The binder covered a mostly helical surface of a DUF1456 family protein from Fluviicola. At its center lay a nonpolar patch of phenylalanine, proline and leucine, with acidic side chains on one flank and basic ones on another.

Target sequence: MENNYIFYKLRKIYQWDEEKIGNLFKSVEFIVSPLDIFAWMKQEQYEGFKEMPDQPLAALLNGFIVERRGLQDGKIPIAEEKLTNNIIFRKLRIALNFKDDDIIETLKKADIRIGKPELNAFFRDPKHAHYRICGDQFLRNFLRGLQLESYKNQK

The starting design, a 72-residue minibinder, met this surface mainly through its second and third helices.

Starting sequence: FEETLNPEQREYYRRFREEMAEFGRRHGYKNTESVAKYMALGWIELREKGLSPEEAFREVSNFVLSALESDQ

Every structure and binding outcome described here was computed, and none was measured. Each variant made one edit to the incumbent, the best binder up to that point.

Editing Phe63 to Ala, in the binder's third helix, raised predicted affinity sharply. The ring had rested against target Leu35, Phe38, Ala39, Lys42 and Gly48, whereas alanine kept only the backbone hydrogen bond to Lys42. Lost contacts alone cannot explain a gain, but the ring may have fitted this site poorly. The Ala63 variant became the incumbent.

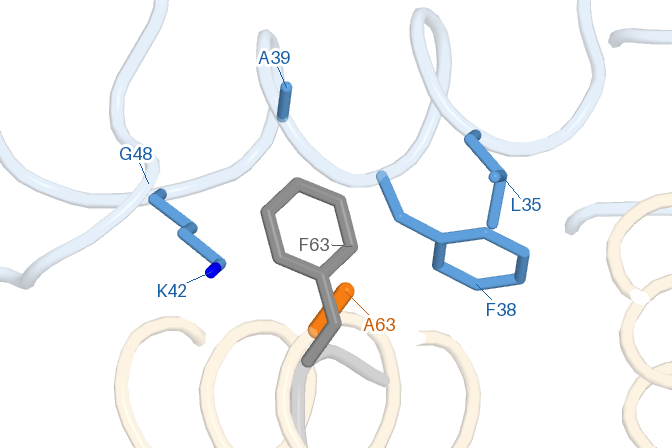
Phe63 (gray) to Ala (orange), with target Leu35, Phe38, Ala39, Lys42 and Gly48 in blue. Throughout, dashed lines are the polar contacts of just the one model drawn; some don't hold up in repeat predictions, and the text doesn't count them.

With Asp71 to Leu, near the end of the third helix, predicted affinity fell steeply. Aspartate had formed salt bridges with target Arg11 and Lys12, while leucine only grazed target Arg11 and Met41. This basic flank probably needed a negatively charged partner, and Asp71 stayed.

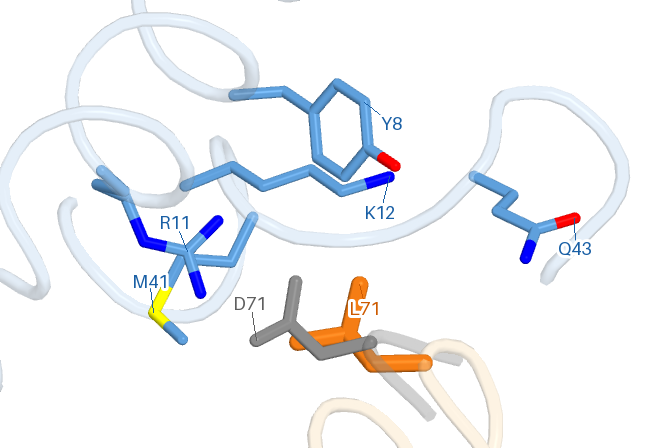
Asp71 to Leu, with target Arg11, Lys12 and Met41.

Val35 to Pro, in the second helix, brought a rise in predicted affinity. Both residues touched target Glu18, but neighboring binder Ser34 gained contact with target Asp17 and hydrogen bonds to the backbone and side chain of Glu18. Proline restricts the backbone and may have positioned the serine better, outweighing contacts lost at binder Asn31 and Ala63. Pro35 was carried forward.

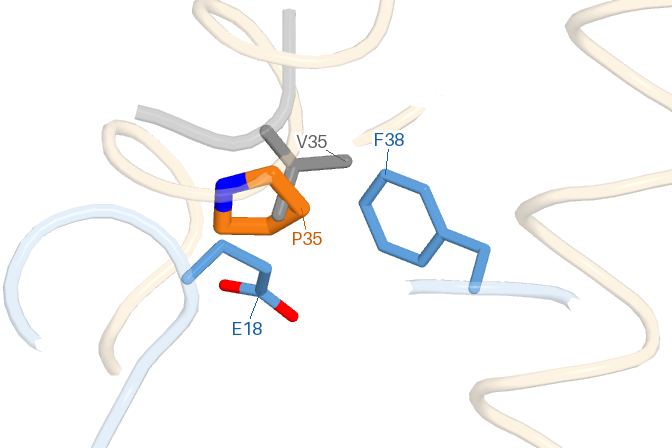
Val35 to Pro, with target Glu18 and Phe38.

The edit Tyr38 to Trp, a turn further along, caused a large fall in predicted affinity. Tyrosine had lain against target Glu18, Glu19, Pro34 and Phe38. Tryptophan added target Gly22 and Ile37 but left Glu19, which also lost its salt bridge to binder Lys37. The larger ring probably disturbed the nearby polar contacts, and Tyr38 was retained.

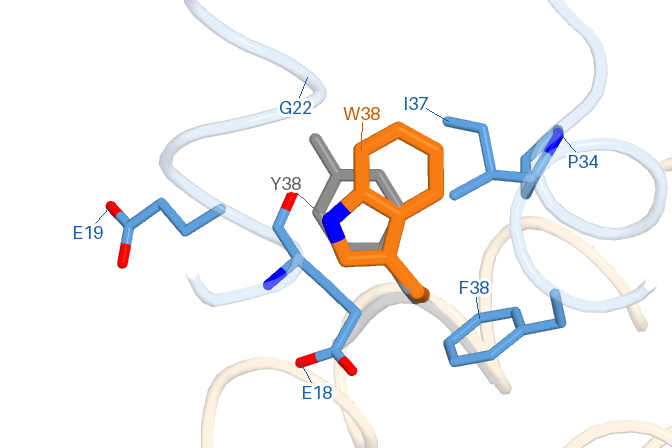
Tyr38 to Trp, with target Glu18, Glu19, Gly22, Pro34, Ile37 and Phe38.

When the second helix received Leu41 to Ile, predicted affinity fell. Either side chain reached target Pro34, but binder Ser34 lost its contact with target Asp17 and its bond to the backbone of target Glu18. Isoleucine branches close to the main chain, which may have shifted how the helix sat. The incumbent kept Leu41.

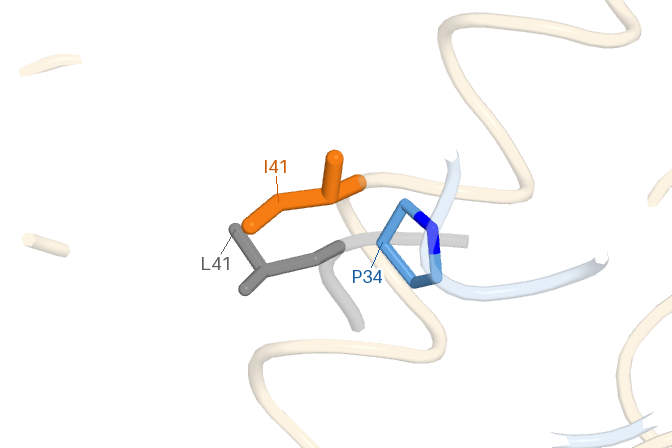
Leu41 to Ile, beside target Pro34.

Glu45 to His, later in the same helix, lowered predicted affinity greatly. Glutamate had hydrogen-bonded to target Ser33, which histidine scarcely reached. A flexible side chain ending in a carboxylate seemed better suited to accepting that bond, so Glu45 remained.

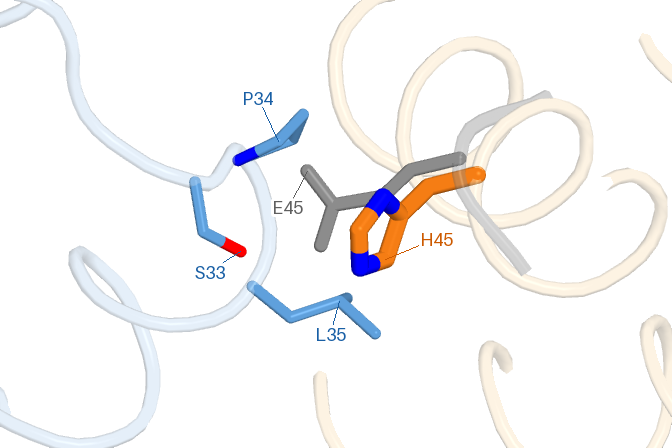
Glu45 to His, with target Ser33, Pro34 and Leu35.

For Val64 to Phe, in the third helix, predicted affinity fell far below the incumbent's. Valine had touched only target Phe38, while the ring also reached target Pro34 and Leu35. The added contacts did not explain the loss, although crowding at the center of the interface was plausible. Val64 was kept.

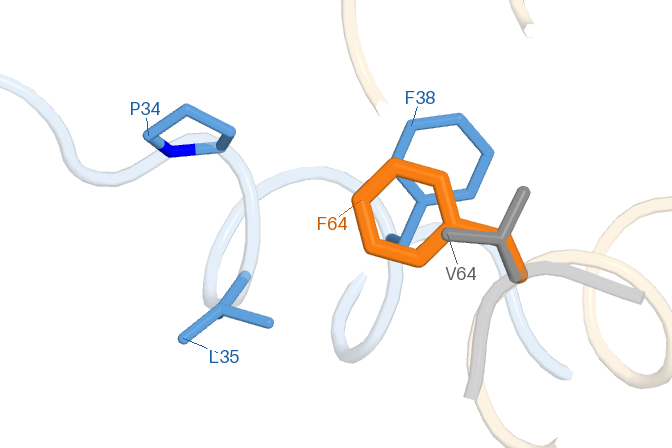
Val64 to Phe, with target Pro34, Leu35 and Phe38.

Ser34 to Thr, early in the second helix, lowered predicted affinity. Serine had hydrogen-bonded to the side chain of target Glu18 and the backbones of Glu18 and Glu19. Threonine touched both residues but made none of these bonds, perhaps because its extra methyl group turned the hydroxyl away. The variant was set aside.

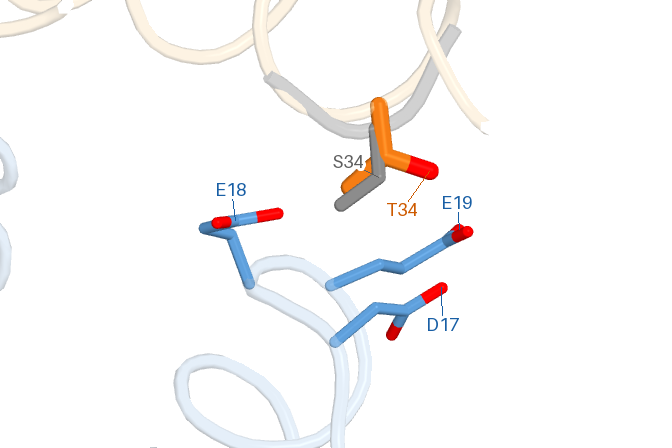
Ser34 to Thr, with target Asp17, Glu18 and Glu19.

After Ala67 to Gly, in the third helix, predicted affinity dropped sharply. The alanine methyl had nestled against target Phe38 and Lys42, and glycine left only a faint contact with the lysine. Lost packing and glycine's weak tendency to form helices could both have contributed. Ala67 stayed in place.

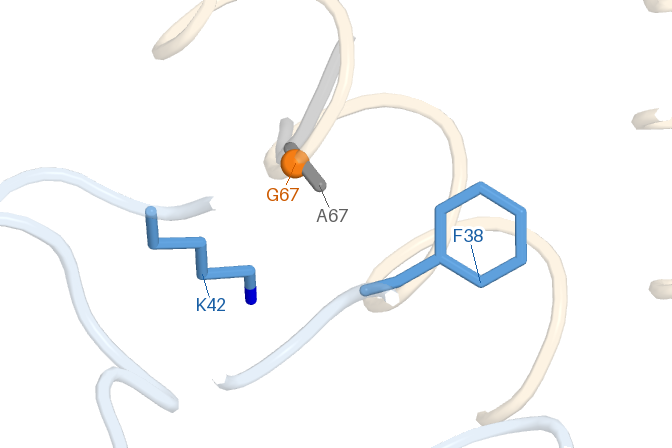
Ala67 to Gly, with target Phe38 and Lys42.

The variant carrying Ser34 to Phe showed a steep fall in predicted affinity. The ring leaned on target Glu19 but could not replace serine's hydrogen bonds, and binder Pro35 lost contact with target Glu18. Together with the threonine result, this suggested that the acidic flank suited a very small hydrogen-bond donor. Ser34 was retained.

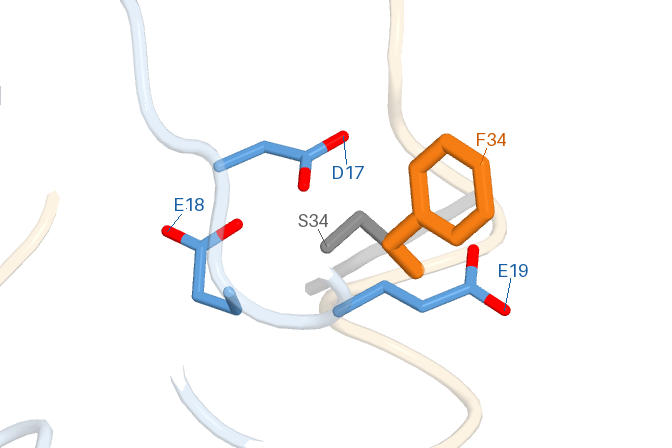
Ser34 to Phe, with target Asp17, Glu18 and Glu19.

Val64 to Leu left predicted affinity about the same. Like valine, leucine rested on target Phe38. The position apparently tolerated a slightly larger aliphatic group, though not the bulk of phenylalanine. With no clear gain, the incumbent kept valine.

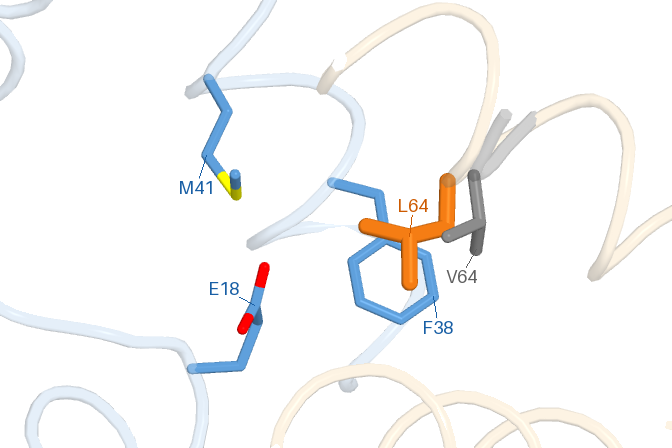
Val64 to Leu, with target Glu18, Phe38 and Met41.

With Ala63 to His, predicted affinity rose. Alanine by then only brushed target Lys42. Histidine lay against target Leu35, Phe38, Ala39 and Lys42, much as the original phenylalanine had, and restored the backbone bond to Lys42. Its side chain also hydrogen-bonded to that lysine and to the Leu35 backbone, which may explain why this smaller, polar ring was favored. His63 joined the incumbent.

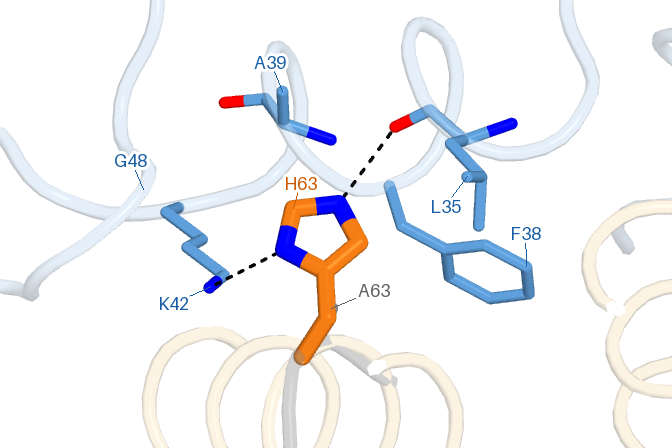
Ala63 to His, with target Leu35, Phe38, Ala39 and Lys42.

Editing His63 to Tyr sent predicted affinity down steeply. Tyrosine reached a new hydrogen-bond partner, the backbone of target Gly48, but gave up histidine's side-chain bonds and its packing against target Phe38 and Lys42. As with phenylalanine, a six-membered ring appeared to fit poorly, and His63 remained.

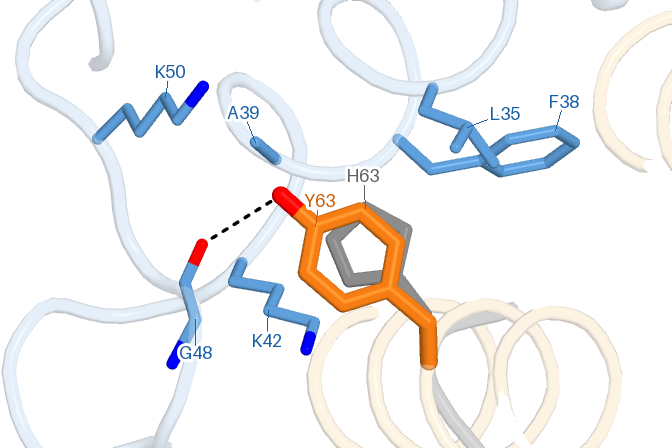
His63 to Tyr, with target Leu35, Phe38, Ala39, Lys42 and Gly48.

Tyr38 to Phe made no appreciable difference to predicted affinity. Both rings contacted target Glu18, Glu19, Gly22, Pro34, Ile37 and Phe38, suggesting that the ring mattered more than its hydroxyl. The incumbent kept tyrosine.

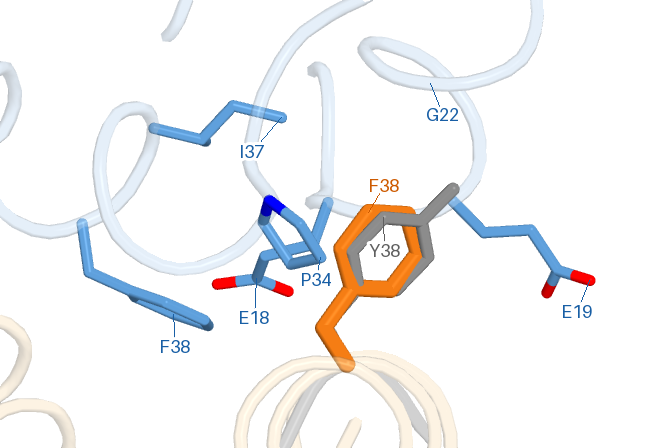
Binder Tyr38 to Phe, with target Glu18, Glu19, Gly22, Pro34, Ile37 and Phe38.

Following Pro35 to Asn, predicted affinity fell. Asparagine made only glancing contact with target Glu18 and Phe38, and binder Ser34 lost the very interactions it had gained when proline arrived. This reversal supported the idea that proline acted by positioning its neighbor. Pro35 stayed.

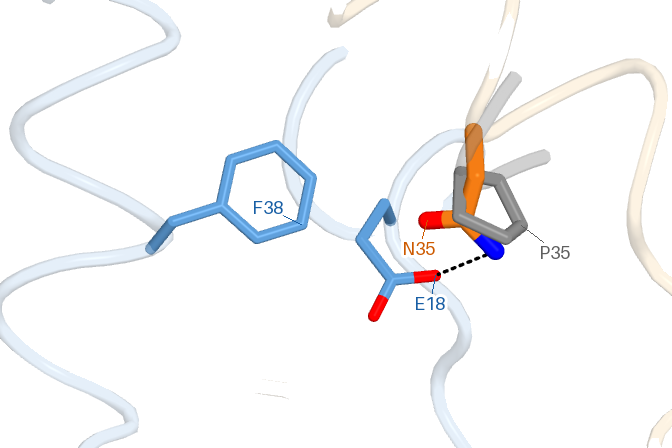
Pro35 to Asn, with target Glu18 and Phe38.

With Leu41 to Met, predicted affinity held roughly steady. Methionine preserved the contact with target Pro34 and, like leucine but unlike isoleucine, had no branch next to the backbone, a possible reason it was tolerated. The edit was not carried forward.

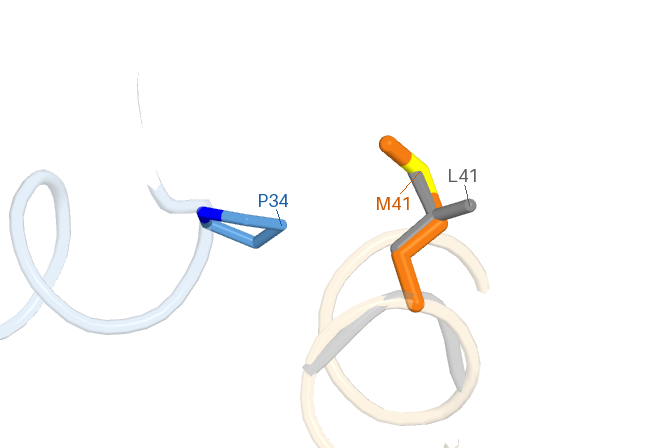
Leu41 to Met, beside target Pro34.

The best design overall was therefore the incumbent carrying Val35 to Pro and Phe63 to His, the latter reached by way of alanine. Its predicted affinity was far above that of the starting design, and its interface was modelled with confidence.

Final sequence: FEETLNPEQREYYRRFREEMAEFGRRHGYKNTESPAKYMALGWIELREKGLSPEEAFREVSNHVLSALESDQ

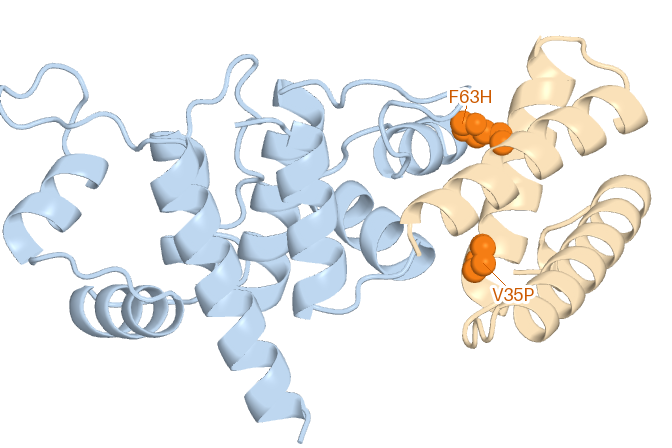
The final complex, with the target in pale blue, the binder in pale orange and the side chains of binder Pro35 and His63 as orange spheres.

The predictions favored a binder that covered the target's nonpolar center with closely sized side chains. Around target Pro34 and Phe38, that meant tyrosine or phenylalanine at binder position 38, leucine or methionine at 41, valine or leucine at 64, and alanine at 67. At position 63 they favored histidine, which combined packing with hydrogen bonds to target Leu35 and Lys42. On the flanks, they favored binder Ser34 followed by Pro35 against the acidic stretch, binder Glu45 beside target Ser33, and binder Asp71 opposite target Arg11 and Lys12.

The predictions disfavored bulkier rings (tryptophan at binder position 38, phenylalanine or tyrosine at 63, phenylalanine at 64), along with isoleucine at 41, asparagine at 35, glycine at 67, and replacements that gave up the polar bonds at 34, 45 or 71. On this surface, touching more of the target was a poorer guide to predicted affinity than matching its shape and polar groups.